Mutating an antibody Fv against barstar

The surface covered by this antibody Fv runs from an exposed strand, across a hydrophobic patch, to the end of a helix, with acidic side chains along its border. It belongs to barstar, the barnase inhibitor, from Kandleria. All structures and binding outcomes here are computed, not measured.

Target sequence: MDIYIDFRFIENKDAFFDTINDLLVCDVNDLEAFYHLLLHVKNMNIIFLYSSNMIFDDMFIKQIKKADRKNKKLRIIIEETERCY

Starting design: VH: QVQLVQSGAEVKKPGASVKVSCKASGYNATSYAISWVRQAPGQGIEWMGWILSFNGETNYAQKVQGRVTMTTDRSTSTAYMDLRSLRSDDTAVYYCARGRYLARIGGQIYFPMDVWGQGTTVTVSS VL: DVVMTQSPLSLPVTLGQPASISCRSSQSVVNPLGTTYLNWFQQRPGQSPRRLIYKVSNRDSGVPDRFSGSGSGTDFTLKISRVEAEDVGFYYCMQYVLNPHTFGGGTKVEIK

Antibody residues carry H: for the heavy chain or L: for the light chain, and target residues have no prefix. Numbering is sequential along each chain.

At the start, the third heavy-chain loop pairs with the strand through a backbone hydrogen bond from H:Arg104 to Tyr4, and lays side chains against Ile3, Phe9 and Leu23. The first light-chain loop hydrogen-bonds to the backbone around the helix end, while H:Arg100 and L:Lys55 form salt bridges with Asp22. Each mutant is compared with the reference, the best design so far.

With asparagine in place of H:Ile105, serine in place of L:Asn31 and phenylalanine in place of L:Pro32, interaction is predicted to be strongly disfavoured. The original residues touch Ile3, the Leu23 backbone and Met1, respectively. The mutant cannot be placed reliably, so a loss of hydrophobic cover on the strand is only a possible cause.

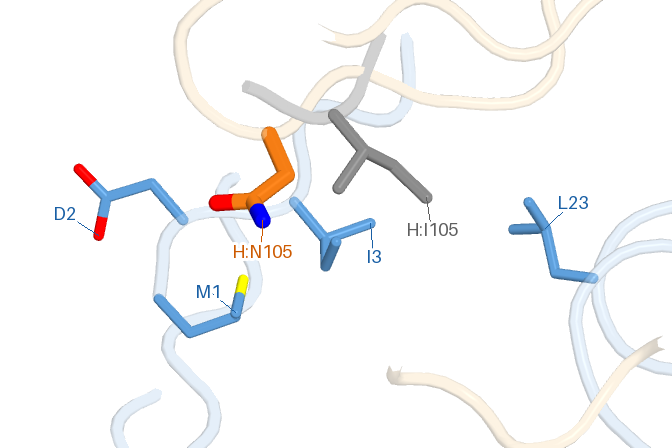
Asparagine in place of H:Ile105 near Met1, Asp2, Ile3 and Leu23, with the old side chain gray, the new one orange and target residues blue. Throughout, dashed lines are the polar contacts of just the one model drawn; the description keeps to bonds found in a majority of the models.

The next mutant has tyrosine in place of both H:Thr30 and H:Ile105, isoleucine in place of H:Leu102 and methionine in place of L:Asn31. Predicted affinity worsens greatly. Isoleucine keeps the contacts with Asp22 and Leu23, but H:Tyr105 rests on Met1 instead of Ile3, and methionine cannot donate asparagine's hydrogen bond to the Leu23 backbone. Hydrogen bonds to Glu11 and Val25 also disappear.

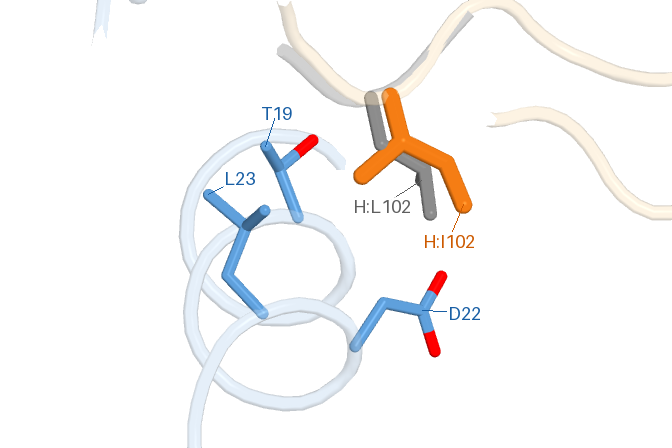
Isoleucine in place of H:Leu102, beside Thr19, Asp22 and Leu23.

The model suggests that leucine in place of H:Thr30, glutamate in place of H:Tyr101, valine in place of H:Leu102 and tryptophan in place of L:Thr35 leave affinity far lower. No dependable structure emerges. Plausibly, glutamate suits the Phe9 ring poorly, and tryptophan is too bulky where threonine bonds to the backbone of Leu23 and Val25.

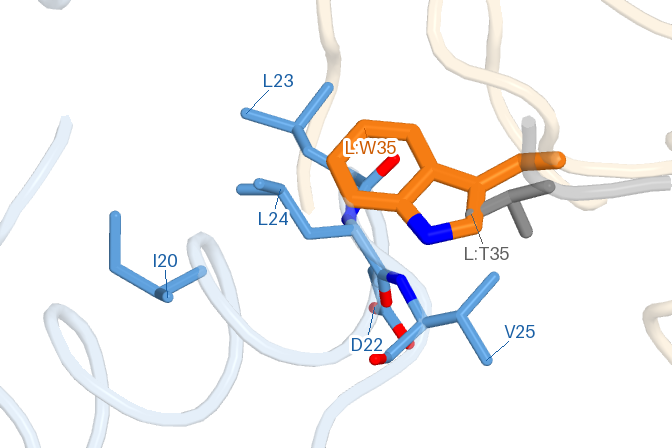
Tryptophan in place of L:Thr35, overlaid on the reference pose near Asp22, Leu23, Leu24 and Val25.

For lysine in place of H:Arg100, alanine in place of L:Thr35 and phenylalanine in place of L:Tyr37, the computed verdict is weaker binding. Both light-chain mutations remove hydroxyl groups, leaving nonpolar contact instead of hydrogen bonds to the target backbone. The new lysine only grazes Thr19, and Asp22 loses its salt bridges. New contacts along the strand apparently fail to compensate.

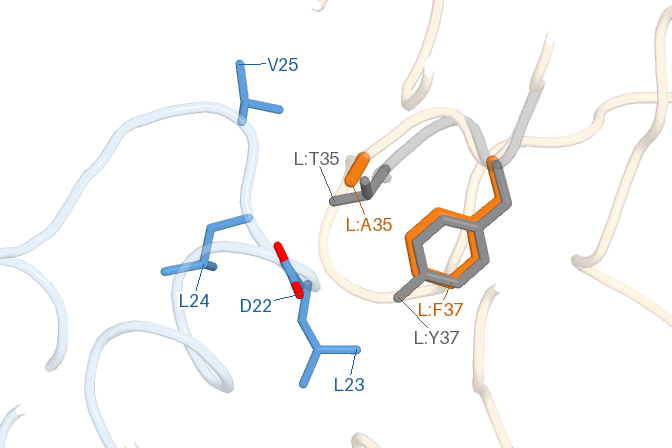
Alanine in place of L:Thr35 and phenylalanine in place of L:Tyr37, beside Asp22, Leu23, Leu24 and Val25.

With asparagine in place of H:Arg100, phenylalanine in place of H:Tyr101 and arginine in place of L:Gly34, interaction is expected to be strongly disfavoured. The mutant's placement is uncertain, but neutral asparagine cannot keep the salt bridge to Asp22, and arginine may crowd the spot where glycine skirts Val25.

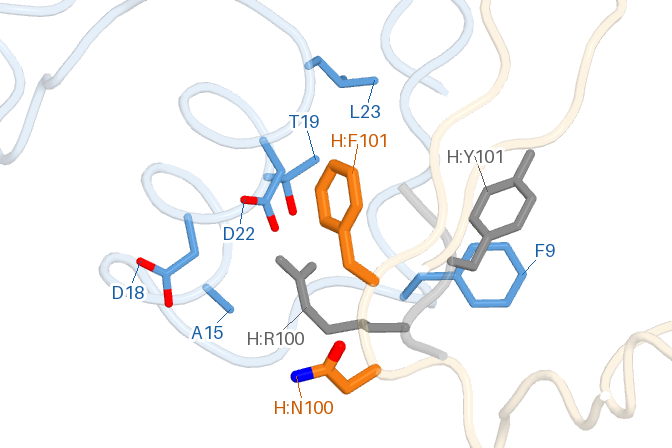
Asparagine in place of H:Arg100 and phenylalanine in place of H:Tyr101, overlaid on the reference pose near Phe9, Thr19 and Asp22.

Now take asparagine in place of H:Thr30, valine in place of H:Phe54 and alanine in place of L:Val97. Predicted affinity improves. Valine keeps the contact with Phe9 and adds Arg8, which asparagine also brushes, while L:97 has no lasting target contact before or after. A compact hydrophobic group may fit better here, although no mutation is tested alone. Despite losing the bond from L:Thr35 to Val25, this mutant becomes the reference, and all three mutations carry forward.

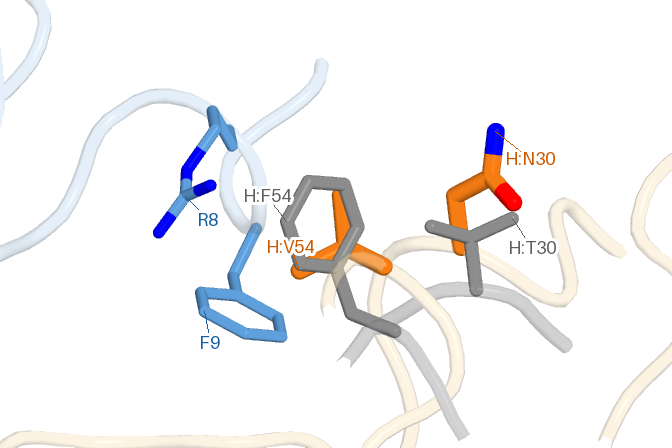
Valine in place of H:Phe54 and asparagine in place of H:Thr30, beside Arg8 and Phe9.

The model suggests that glutamate in place of H:Val54, aspartate in place of H:Tyr101 and alanine in place of L:Leu33 leave affinity much lower. There is no trustworthy pose to inspect. The acids replace side chains that cover Phe9, and alanine is probably too short to span Met1, Ile3, Leu23 and Leu24 as leucine does.

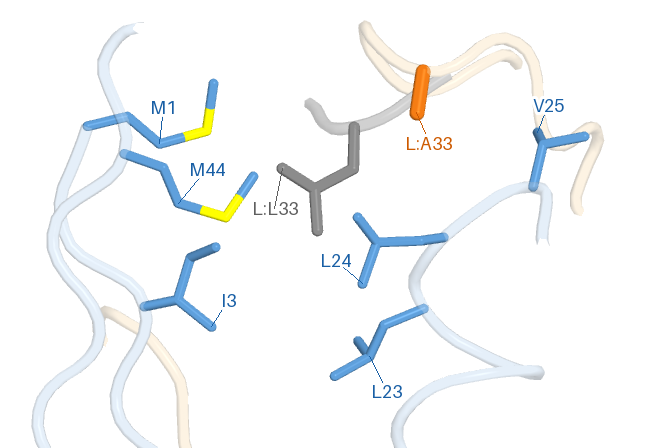
Alanine in place of L:Leu33, overlaid on the reference pose near Met1, Ile3, Leu23 and Leu24.

For serine in place of H:Val54, alanine in place of L:Thr35 and phenylalanine in place of L:Tyr37, the predicted verdict is weaker binding. Serine keeps Phe9 but lets go of Arg8. Once again the hydroxyl bonds to the helix end vanish, along with the salt bridge from L:Lys55 to Asp22, which suggests that these polar contacts support one another.

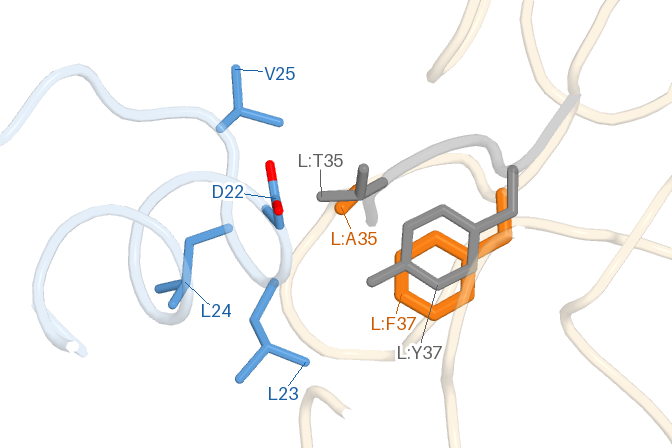
Alanine in place of L:Thr35 and phenylalanine in place of L:Tyr37, with target residues Asp22 through Val25.

With threonine in place of H:Asn30, asparagine in place of H:Tyr101, glutamine in place of H:Leu102 and valine in place of H:Gly106, modelled interaction is strongly disfavoured. The complex is too uncertain to give contacts. Amides may be poor substitutes for the groups covering Phe9 and Leu23, and valine may restrict the loop near Asp2.

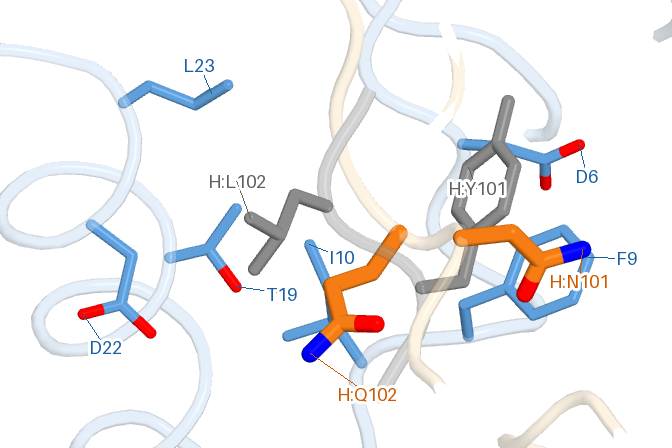
Glutamine in place of H:Leu102 and asparagine in place of H:Tyr101, overlaid on the reference pose near Phe9, Thr19, Asp22 and Leu23.

Another mutant carries leucine in place of H:Arg100, methionine in place of H:Leu102 and phenylalanine in place of L:Leu33. Predicted affinity falls sharply. Arginine's polar links to Ala15, Thr19 and Asp22 are lost, methionine leaves Thr19, Asp22 and Leu23 for Phe9, and phenylalanine trades Leu23 for Met44. Together they appear to loosen the hold on the helix.

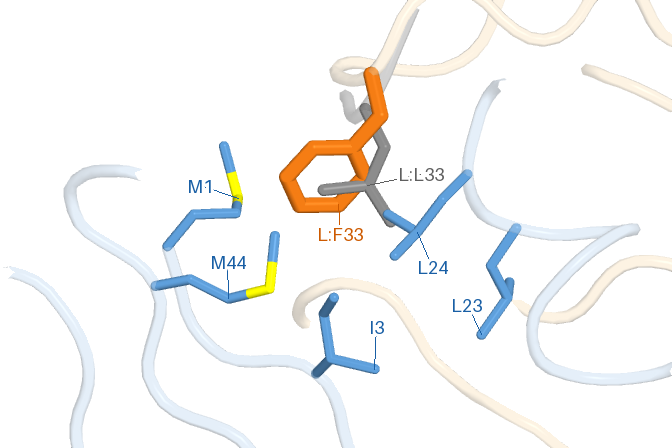
Phenylalanine in place of L:Leu33, among Met1, Ile3, Leu23, Leu24 and Met44.

The model suggests that tryptophan in place of H:Arg100, threonine in place of H:Ile105, serine in place of L:Asn31 and glycine in place of L:Leu33 leave affinity far lower. No reliable arrangement is found. Likely costs are the charge facing Asp22 and much of the nonpolar bulk over Met1 and Ile3.

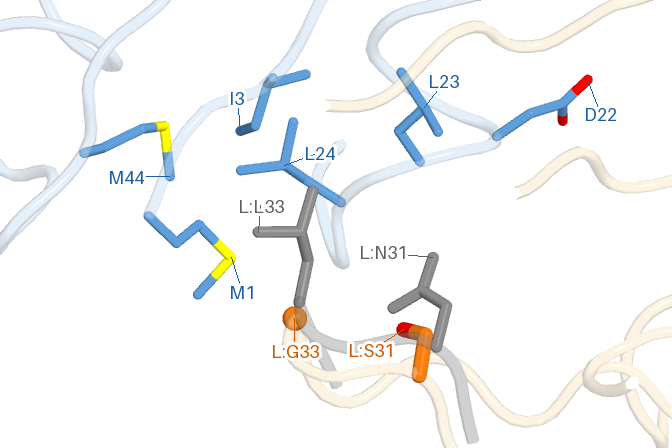
Glycine in place of L:Leu33 and serine in place of L:Asn31, overlaid on the reference pose near Met1, Ile3, Leu23 and Leu24.

For threonine in place of H:Asn28, phenylalanine in place of both H:Ala29 and H:Tyr32, and glutamine in place of L:Leu98, the computed verdict is stronger binding. Threonine stays against Glu11 without asparagine's hydrogen bond, and the other three positions make no consistent target contact. The benefit may be indirect: H:Ser31 now hydrogen-bonds to Glu11, and H:Arg100 moves its salt bridge there from Asp22. All four mutations enter the reference.

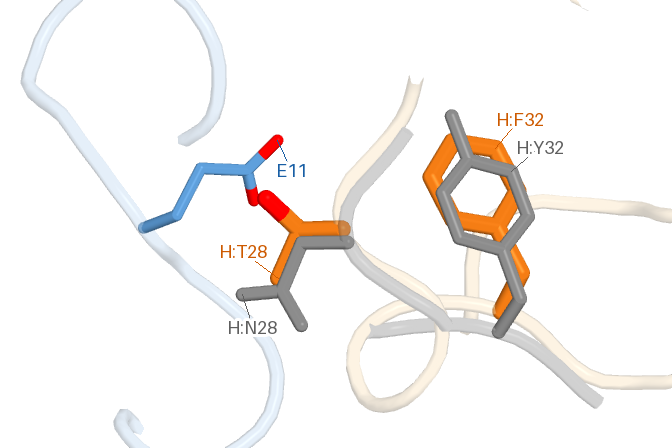
Threonine in place of H:Asn28 and phenylalanine in place of H:Tyr32, shown with Glu11.

With lysine in place of H:Arg100, valine in place of H:Ile105 and serine in place of H:Gly106, interaction is predicted to be strongly disfavoured. Lysine bonds to Ala15 and Thr19, and Glu11 loses its salt bridge and its bond to H:Ser31, though it gains one to H:Thr28. Valine no longer reaches Met1, while serine adds a backbone bond to Asp2. Positive charge alone seems not to reproduce arginine's role.

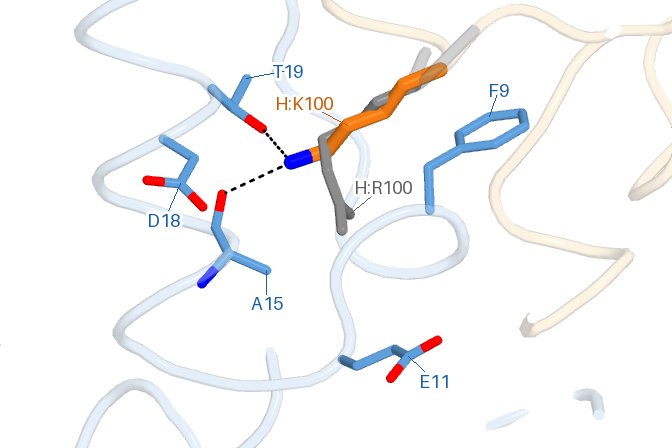
Lysine in place of H:Arg100, near Phe9, Glu11, Ala15 and Thr19.

Consider phenylalanine in place of both H:Thr28 and L:Tyr37, asparagine in place of H:Tyr101 and leucine in place of L:Asn31. Expected affinity worsens greatly. The heavy-chain positions still touch Glu11 and Phe9, but the light-chain replacements cannot hydrogen-bond to the backbone of Asp22 and Leu23, which probably explains part of the loss.

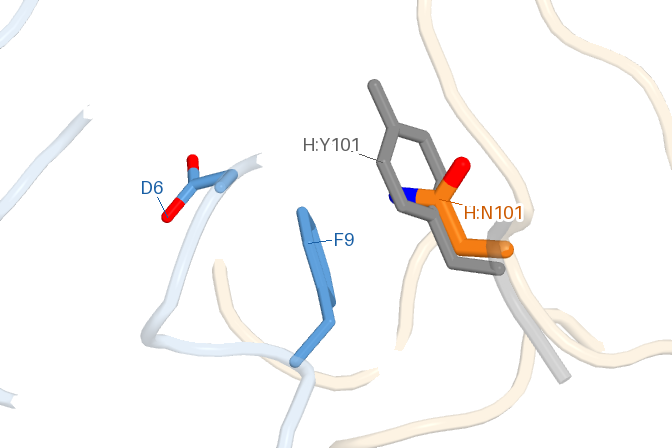
Asparagine in place of H:Tyr101, beside Asp6 and Phe9.

The model suggests that asparagine in place of H:Thr28, tryptophan in place of H:Tyr101, phenylalanine in place of H:Leu102 and serine in place of H:Ala103 leave affinity much lower. Tryptophan retains Phe9 and serine retains Leu23, but phenylalanine gives up Asp22 and Leu23 for Ile10. H:Ile105 leaves Ile3, and contact with Glu11 thins. The larger rings may displace the loop.

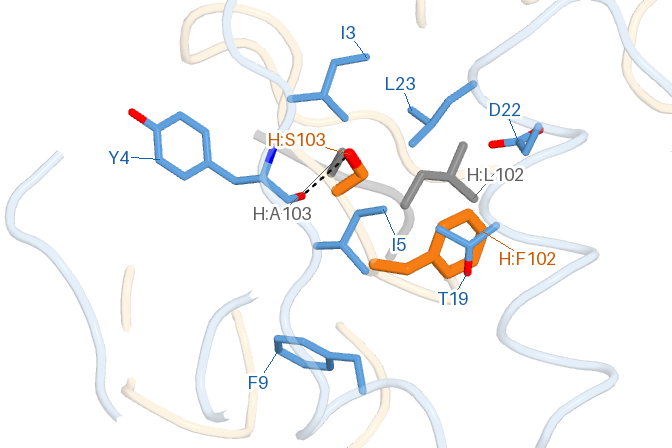
Phenylalanine in place of H:Leu102 and serine in place of H:Ala103, near Ile3, Phe9, Thr19, Asp22 and Leu23.

The best design overall combines H:Thr28, H:Phe29, H:Asn30, H:Phe32, H:Val54, L:Ala97 and L:Gln98. Its interface is modelled with confidence, and it is predicted to bind far better than the start.

Final design: VH: QVQLVQSGAEVKKPGASVKVSCKASGYTFNSFAISWVRQAPGQGIEWMGWILSVNGETNYAQKVQGRVTMTTDRSTSTAYMDLRSLRSDDTAVYYCARGRYLARIGGQIYFPMDVWGQGTTVTVSS VL: DVVMTQSPLSLPVTLGQPASISCRSSQSVVNPLGTTYLNWFQQRPGQSPRRLIYKVSNRDSGVPDRFSGSGSGTDFTLKISRVEAEDVGFYYCMQYAQNPHTFGGGTKVEIK

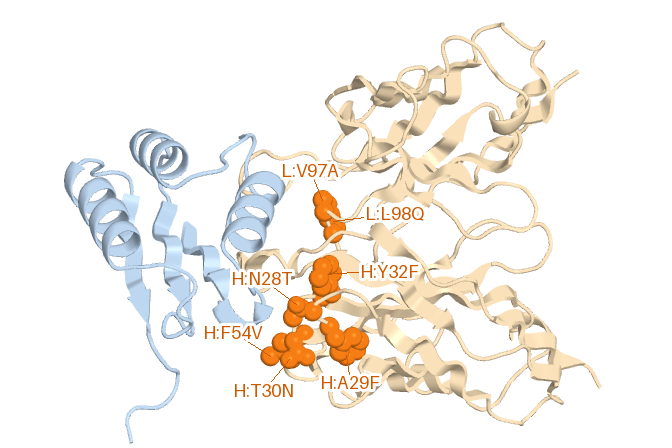
The final complex, with the target pale blue, the binder pale orange and side chains that differ from the start as orange spheres.

Against this target, the predictions favour a closely fitted hydrophobic centre: tyrosine at H:101 on Phe9, leucine and alanine at H:102 and H:103 on Leu23, and branched aliphatic side chains at H:105 and L:33 over Met1 and Ile3, with the H:104 backbone paired to Tyr4. At the helix end they favour hydrogen-bond donors at L:31, L:35 and L:37, and lysine at L:55 opposite Asp22. Gains come with changes outside this centre, in designs that set valine at H:54 against Arg8 and Phe9 and engage Glu11 through H:Ser31 and H:Arg100. Because the mutations come in groups, each preference is an inference. Taken together, the predictions argue against replacing H:Arg100, stripping the light-chain donors, or making the central side chains polar, much smaller or bulkier.